The target is a DUF922 domain-containing protein from Aquimarina.

Target sequence: MRVFAFLLFFSIQLVAQNNENSTKKRVTYSQQPKLTWESFKGFMPSNTDFAASVNTGIGFKWSYSTNQNKIDLQYEVESYVQPYFSWVDENEKDVELLKHEQLHFDITELFARKFRKRLDEYEFGRNIRKAMQKIHGDIEFERIQMQEAYDSETAHSKNEEQQLIWELKIAKLLKDFEAYSE

Starting binder sequence: MSPNKRIFYMKDSDGEEVEVIHDKDKDIFIVHFKTPYESKTLKLNREQALEFLKKNFPDFDSFYEKL

Co-folded model of the target and the binder:
Amino acid sequence: MRVFAFLLFFSIQLVAQNNENSTKKRVTYSQQPKLTWESFKGFMPSNTDFAASVNTGIGFKWSYSTNQNKIDLQYEVESYVQPYFSWVDENEKDVELLKHEQLHFDITELFARKFRKRLDEYEFGRNIRKAMQKIHGDIEFERIQMQEAYDSETAHSKNEEQQLIWELKIAKLLKDFEAYSE
Amino acid sequence: MSPNKRIFYMKDSDGEEVEVIHDKDKDIFIVHFKTPYESKTLKLNREQALEFLKKNFPDFDSFYEKL
Repeated sequence: MRVFAFLLFFSIQLVAQNNENSTKKRVTYSQQPKLTWESFKGFMPSNTDFAASVNTGIGFKWSYSTNQNKIDLQYEVESYVQPYFSWVDENEKDVELLKHEQLHFDITELFARKFRKRLDEYEFGRNIRKAMQKIHGDIEFERIQMQEAYDSETAHSKNEEQQLIWELKIAKLLKDFEAYSE
Repeated sequence: MSPNKRIFYMKDSDGEEVEVIHDKDKDIFIVHFKTPYESKTLKLNREQALEFLKKNFPDFDSFYEKL
């Protein structure tokens, strides 16, 4: 009886320990699309000019099998934030800074939706791995370009007029790609 | 490719890449993974592959249930 309870507790503790020890803990856009300052759990760098940084990314998964003459190809795309690699200067927290970081995550989700659309529309032939690598590479290149343009045009949150223009632009684009949300 | 193989693949923005080739006849899993710091290939049975992926690549969740 007590040994069984100890083993059950040990199993639960191992699962919790794995989740807490992962430096790759991610929260997907579909799980929590809206950032809060609780999404920023990382340490602030000692030599930065920026008040915050959000770490977002795209995860791409696919599987392929054949069963006799039938091909089973499946794929998933997720956008995510990594809270332990995202940080904020505690003295600089405000609503406008959070809106700026939120749009970085919104842009990442936009490109996850664009990625899903390109995968859905692609006619896969024999060289599936090469096609997947090309589509993924194009998406990531375009995402990085838009993220850089966003920061450049808004002067890293300092240009409020440009911030609003970008917020409206990305909101429209997300709506245009709503069919490719999760 | 053999009709008795499955391939599972993941790649992300952080430079992590995992390919799992499952030979259904031998029930052997070839796990090739790459991070920014290392690249390795492991030959594992089903239980070992599940344990390894759950521990080291927790974002691989949607594939665990297919193994």

All structures and outcomes here are computed predictions, and none has been tested experimentally.

## Lys11 to Arg

In the binder's first strand, Lys11 makes a backbone hydrogen bond with target Phe60 and packs against target His136. Is complex formation predicted to be favored or disfavored by Lys11 to Arg?

Disfavored. Arginine keeps both contacts, but the pose shifts, bringing binder Phe63 against target Tyr75 and Glu76. Its broader charged tip may fit less comfortably beside His136.

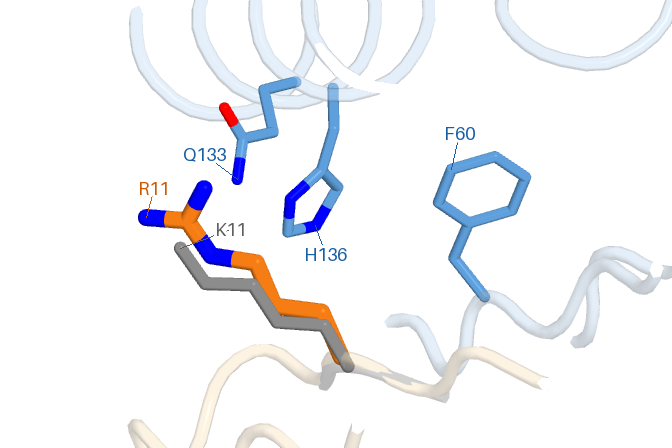
Lys11 to Arg near target Phe60, Gln133 and His136, with the old side chain gray, the new one orange and target residues blue. Only one of the repeated predictions is pictured each time, with dashes for its possible hydrogen bonds; the discussion ignores those that don't recur across predictions.

## Positions 3, 13 and 55

Binder Pro3 and Lys55 only graze the target. Ser13, in a loop, rests on target Gly57 and hydrogen-bonds to the Ile58 backbone, Glu140 and Arg143. Could you say whether Pro3 to Tyr, Ser13 to Lys and Lys55 to Leu are likely to hurt the interaction?

Yes, badly: no reliable complex is predicted. Losing serine's small, well-connected hydroxyl is a plausible cause, though the replacements are not tested separately.

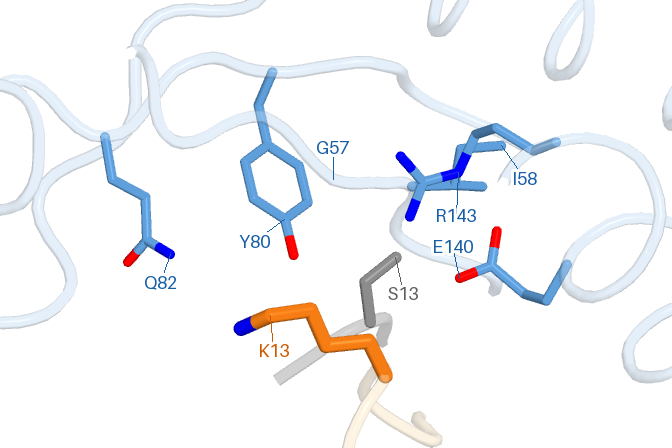
Ser13 to Lys, overlaid on the earlier pose, near target Gly57, Ile58, Glu140 and Arg143.

## Positions 2, 17 and 19

Binder Ser2 brushes target Thr66. In the second strand, Glu17 has no lasting contact and Glu19 just reaches target Arg129. Do Ser2 to Ala, Glu17 to Lys and Glu19 to Asp leave predicted binding unchanged?

No, it falls sharply, and the binder finds no dependable placement. Such faint contacts do not explain so large a loss.

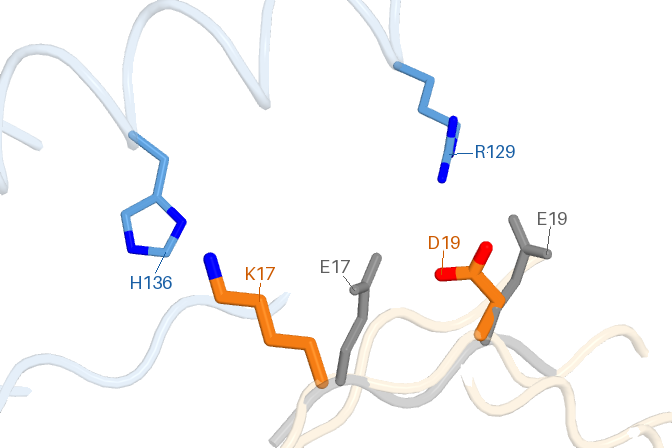
Glu19 to Asp and Glu17 to Lys, overlaid on the earlier pose, near target Arg129 and His136.

## Lys11 to Ile

The running best is still the starting binder, whose Lys11 pairs with the backbone of target Phe60 and leans on His136. Is Lys11 to Ile expected to increase affinity?

No; little change is expected, and the variant is not kept. Isoleucine preserves both contacts and adds packing against Phe60, suggesting that the site needs no positive charge.

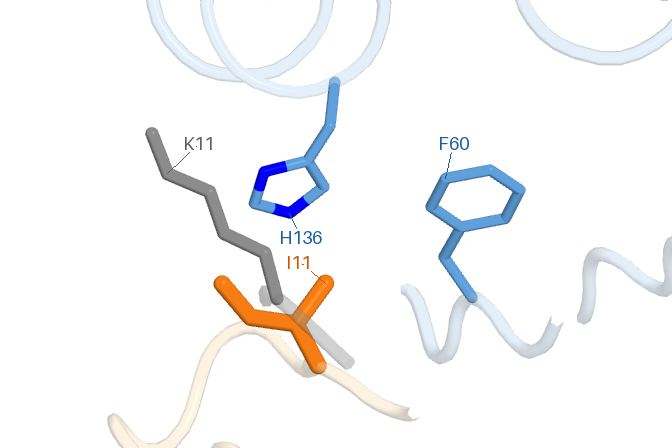
Lys11 to Ile beside target Phe60 and His136.

## Tyr9 to Phe

Binder Tyr9, in the first strand, pairs with the backbone of target Trp62 and packs against that residue. Suppose Tyr9 to Phe were present. Would the modelled binder be a poorer one?

Yes, a poorer one. Phenylalanine lacks only the hydroxyl and makes the same contacts, so they leave the decline unexplained.

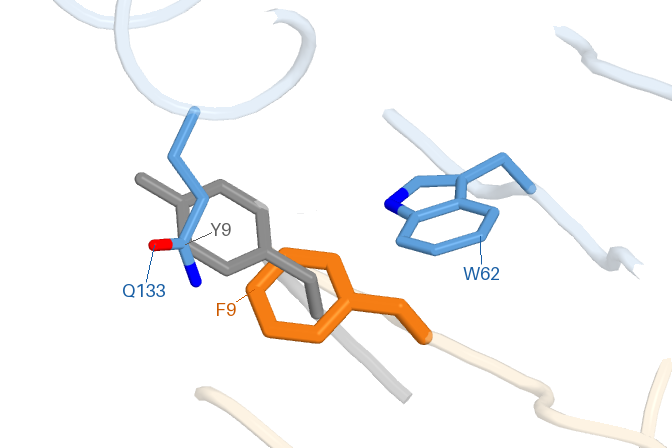
Tyr9 to Phe near target Trp62 and Gln133.

## Pro58 to Ile

Pro58, in the binder's second helix, has no persistent contact with the target. True or false: with Pro58 to Ile, the binder is predicted to bind less well than the running best.

True, far less well, with no trustworthy pose. Proline restricts the backbone and often suits the start of a helix, so it may help position the binder's neighboring Asp59 and Phe63, which do touch the target.

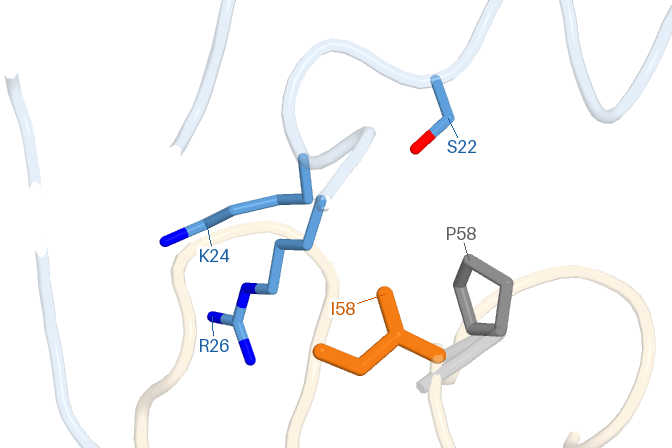
Pro58 to Ile, overlaid on the earlier pose, near target Ser22, Lys24 and Arg26.

## Asp14 to Lys

In the binder's loop, Asp14 forms a salt bridge with target Arg26 and hydrogen bonds with Tyr80 and Gln82. Does Asp14 to Lys favor or disfavor the predicted complex?

It disfavors it. Lysine instead hydrogen-bonds to target Asn55 and the Thr56 backbone and packs on Tyr80. These contacts apparently cannot make up for reversing the charge near Arg26.

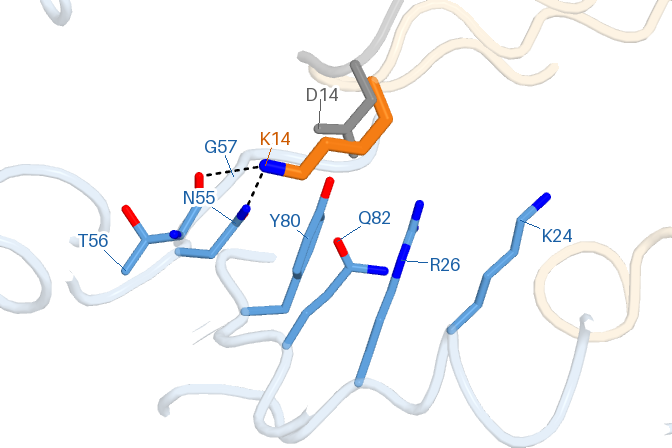
Asp14 to Lys among target Arg26, Asn55, Thr56, Tyr80 and Gln82.

## Tyr9 to Gln

Binder Tyr9 lies against target Trp62, their backbones paired. Would you expect Tyr9 to Gln to hurt the interaction?

Yes, it is predicted to hurt it greatly. Glutamine keeps those contacts and adds a hydrogen bond to Trp62, but the pose moves and binder Asp59 loses its salt bridge to target Arg26. A flexible amide probably supports the tryptophan less well than an aromatic ring.

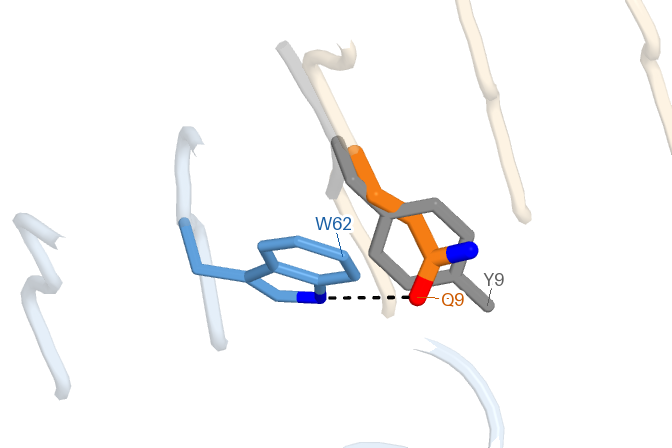
Tyr9 to Gln beside target Trp62.

## Positions 5, 9 and 11

Along the binder's first strand, Lys5 skims target residues 64 to 66, Tyr9 meets Trp62, and Lys11 meets Phe60 and His136. Is computed binding unchanged by Lys5 to Thr, Tyr9 to Phe and Lys11 to Ile together?

No, it goes up, and this variant becomes the running best. Phe9 now also packs on target Tyr64 and Arg129, Ile11 packs on Phe60, and Thr5 grazes Ser65. Binder Arg6 gains a hydrogen bond to target Ser63 and a salt bridge to Asp72.

Alone, Phe9 fares worse and Ile11 is neutral, so the gain may come from strand-friendly threonine or from the combination.

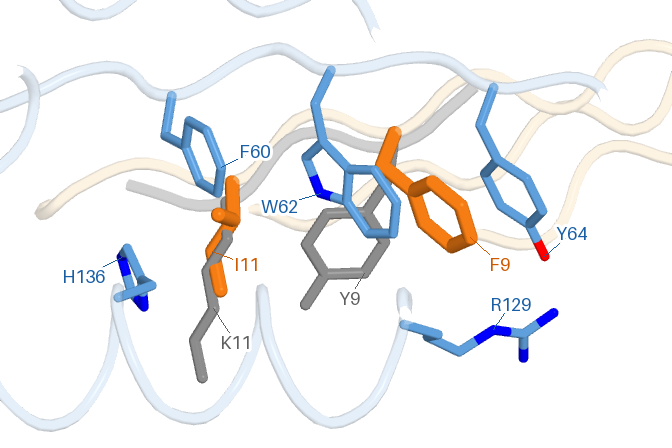
Tyr9 to Phe and Lys11 to Ile against target Phe60, Trp62, Tyr64, Arg129 and His136.

## Glu38 to Met

Glu38, in the binder's fourth strand, makes no regular contact with the target. Is Glu38 to Met expected to raise affinity?

No; a decrease is expected. Methionine finds no stable partner either, while the pose shifts and binder Arg6 loses its contacts with target Ser63, Tyr64 and Asp72. The effect seems indirect.

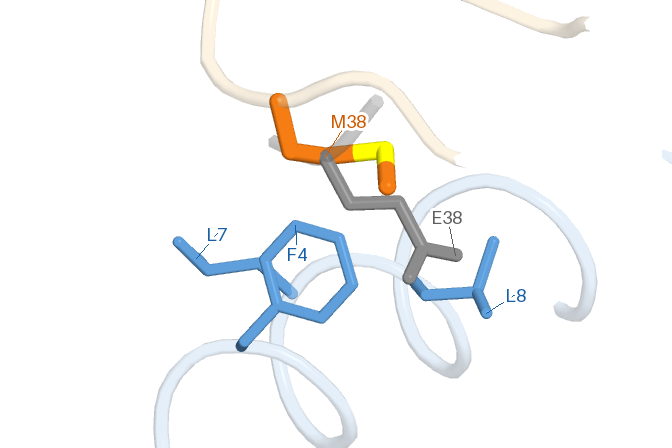
Glu38 to Met, with the old binder overlaid on the new pose, and target Phe4, Leu7 and Leu8.

## Positions 6, 19 and 57

Binder Arg6 contacts target Ser63, Tyr64 and Asp72, Glu19 now forms a salt bridge with target Arg129, and Phe57, in a loop, has no steady partner. With Arg6 to Pro, Glu19 to Met and Phe57 to Gln, would the predicted binder be poorer?

Yes, poorer. Pro6 and Gln57 hardly reach the target, Met19 merely packs on Arg129, and binder Ile7 loses its backbone bond to target Tyr64. Proline may disrupt the strand pairing, though the lost salt bridges could matter too.

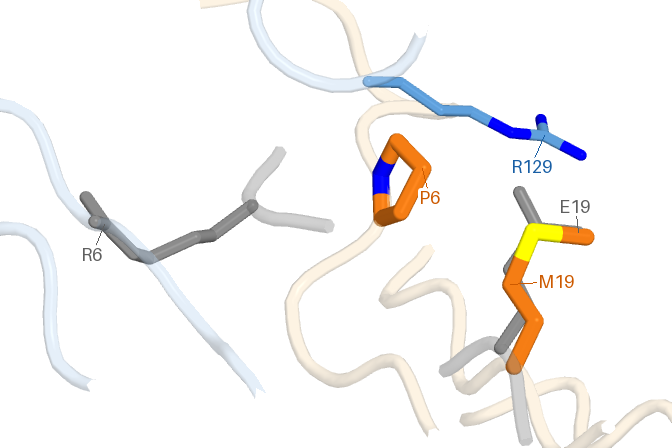
Arg6 to Pro and Glu19 to Met, with the old binder overlaid on the new pose, and target Arg129.

## Asp12 to Tyr

At the end of the binder's first strand, Asp12 packs against target Arg26 and forms a salt bridge with it. True or false: with Asp12 to Tyr, modelled binding falls below that of the running best.

False; it improves, and Tyr12 is carried forward. The ring packs on target Arg26, Gly59 and Tyr80. As the pose shifts, the backbone of binder Ser13 gains a hydrogen bond to Tyr80, although binder Arg6 loses its bonds to target Ser63 and Asp72. Glycine has no side chain, so covering it with a flat ring may be worth more than the salt bridge.

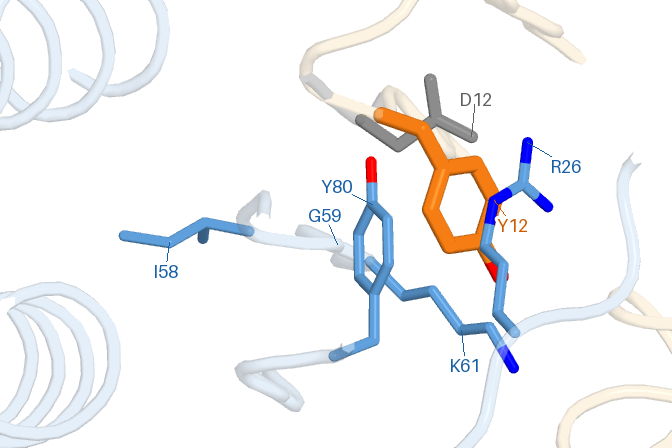
Asp12 to Tyr among target Arg26, Ile58, Gly59, Lys61 and Tyr80.

## Positions 11, 12 and 62

Binder Ile11 rests on target Phe60 and His136, Tyr12 covers Arg26, Gly59 and Tyr80, and the binder's helical Ser62 brushes target Lys61. Is the computed complex favored or disfavored by Ile11 to Phe, Tyr12 to Asn and Ser62 to Val?

Strongly disfavored. Phe11 extends to target Gln133 and Val62 packs on Lys61, but Asn12 only skims its surroundings and the pose changes. Losing the tyrosine ring is a likely contributor, and crowding at position 11 may be another.

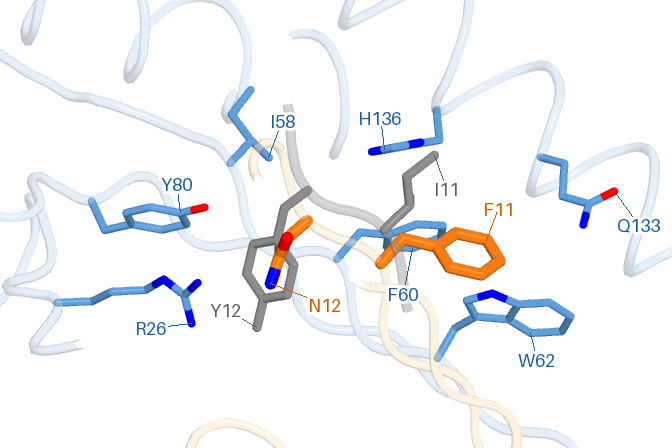
Ile11 to Phe and Tyr12 to Asn near target Arg26, Phe60, Tyr80, Gln133 and His136.

## Met10 to Trp

Met10, midway along the binder's first strand, packs against target Lys61. Could you tell me whether Met10 to Trp is likely to harm the interaction?

Yes, the prediction is that it does. Tryptophan still touches Lys61, while binder Ile7 trades packing on target Trp62 for Tyr64. The rigid ring may adapt to the lysine less well than flexible methionine.

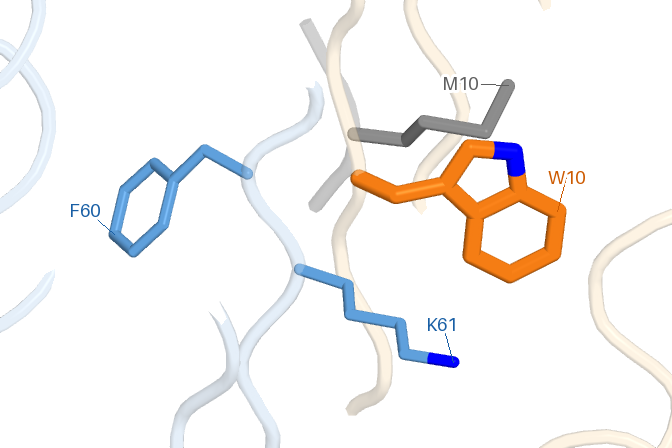
Met10 to Trp near target Phe60 and Lys61.

## Glu16 to Lys

In the binder's second strand, Glu16 forms salt bridges with target Lys24 and Arg26. Does Glu16 to Lys leave modelled binding as it is?

No, it goes down. The lysine holds no target contact, the pose shifts, and binder Asp59 loses its backbone hydrogen bond to target Lys61. As at position 14, this basic patch probably repels a positive side chain.

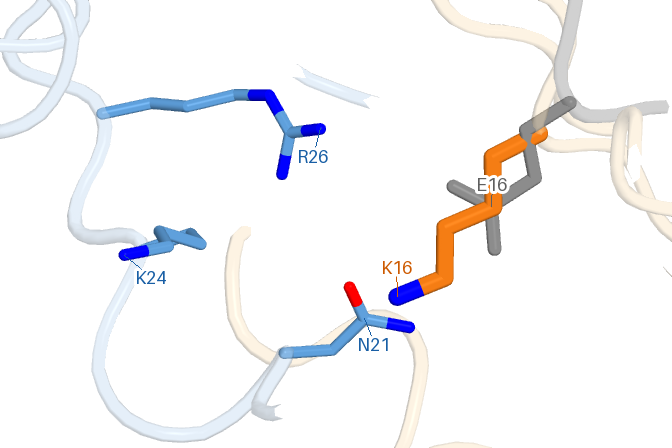
Glu16 to Lys near target Asn21, Lys24 and Arg26.

## Positions 9, 11 and 59

Binder Phe9 packs on target Trp62, and Ile11 on Phe60 and His136. In the second helix, Asp59 bonds to target Arg26 and Lys61. Are Phe9 to Val, Ile11 to Met and Asp59 to Glu expected to increase affinity?

No; they are expected to lower it. Backbone pairing survives a shift in pose and Val9 still touches Trp62, but Met11 does not pack on Phe60 and Glu59 loses aspartate's bonds. Any of these, or the missing ring at position 9, could contribute.

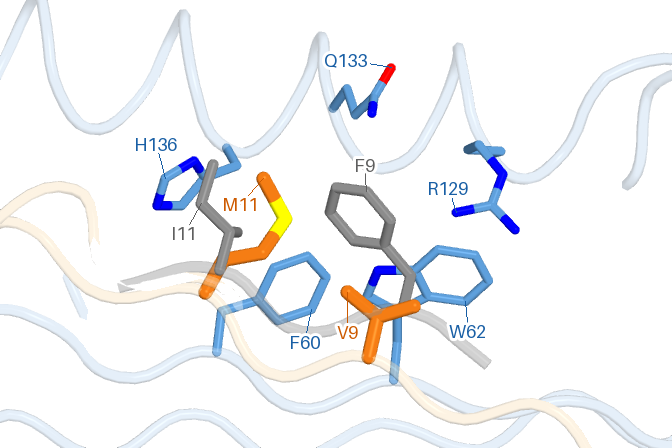
Ile11 to Met and Phe9 to Val near target Phe60, Trp62, Arg129, Gln133 and His136.

## Positions 12, 19 and 24

Binder Tyr12 lies on target Arg26, Gly59 and Tyr80, and Glu19 pairs with target Arg129. The binder's own Lys24, in a loop, hydrogen-bonds to target Asn67. Suppose Tyr12 to Trp, Glu19 to Gln and Lys24 to Arg were present. Would predicted binding be poorer?

Yes, it would. Trp12 keeps tyrosine's packing partners, but Gln19 and Arg24 barely reach theirs. The lost polar bonds may be responsible, although tryptophan is not tested alone.

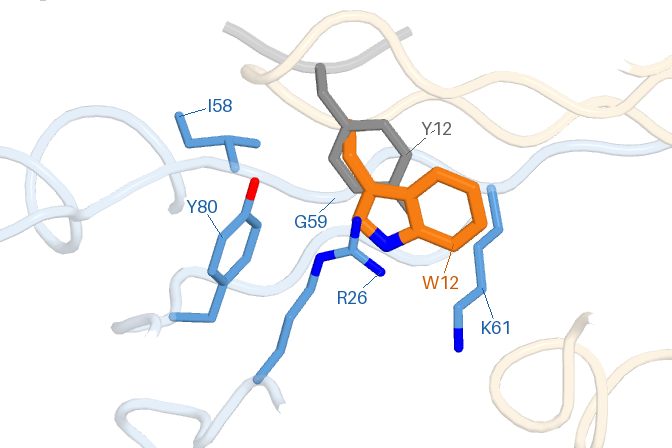
Tyr12 to Trp among target Arg26, Ile58, Gly59, Lys61 and Tyr80.

## Phe8 to Ser

Phe8, in the binder's first strand, packs against target Ser63. True or false: with Phe8 to Ser, the binder is no longer predicted to bind as well as the running best.

False; it is predicted to bind better, and the replacement is kept. Ser8 packs on Ser63 and hydrogen-bonds to it. Binder Arg6 regains its bonds to target Ser63 and Asp72, and the backbone of binder Ile7 also bonds to Ser63, though binder Pro3 and Asp59 lose bonds. A small hydroxyl probably suits this polar spot and leaves room for Arg6.

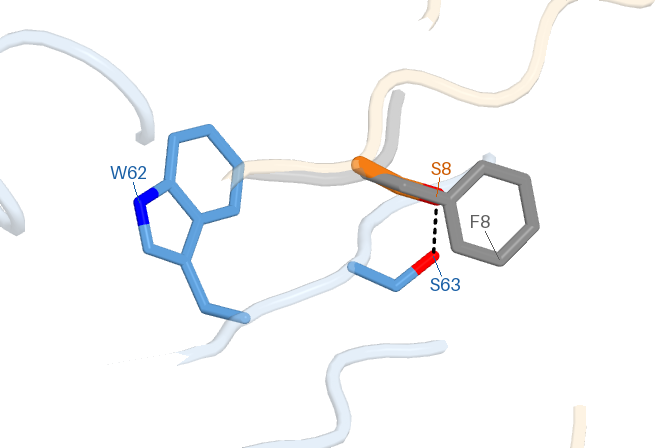
Phe8 to Ser beside target Trp62 and Ser63.

## What the target wants

The overall best design carries Lys5 to Thr, Phe8 to Ser, Tyr9 to Phe, Lys11 to Ile and Asp12 to Tyr. It has a confidently modelled interface and is predicted to bind far better than the starting binder.

Final sequence: MSPNTRISFMIYSDGEEVEVIHDKDKDIFIVHFKTPYESKTLKLNREQALEFLKKNFPDFDSFYEKL

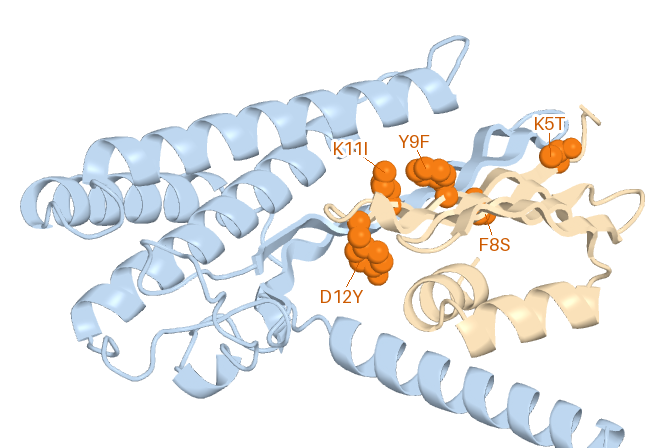
The whole final complex, with the target pale blue, the binder pale orange and side chains that differ from the start as orange spheres.

The predictions favor a binder whose residues 7, 9, 11 and 13 pair backbone to backbone with target Tyr64, Trp62, Phe60 and Ile58. Along that strand they favor an aromatic ring at 9 against target Trp62, methionine over tryptophan at 10, and tyrosine at 12 over target Gly59. Isoleucine at 11 fits against target Phe60 and His136, though it brings no gain alone.

The favored polar contacts are serine at 8 beside target Ser63, arginine at 6 reaching target Asp72, and serine at 13 bonding to target Glu140 and Arg143. Acids at 14 and 16 suit target Arg26, and glutamate at 19 meets target Arg129. The evidence for positions 6, 13 and 19 comes only from contacts and combined replacements. From the binder's second helix, Phe63 adds packing around target Trp62 and Tyr75.

The predictions argue against positive charges at 14 and 16, glutamine at 9, arginine at 11 and probably proline in the pairing strand. They also favor keeping binder Pro58 and Glu38, since replacing either lowers predicted binding even though neither steadily touches the target.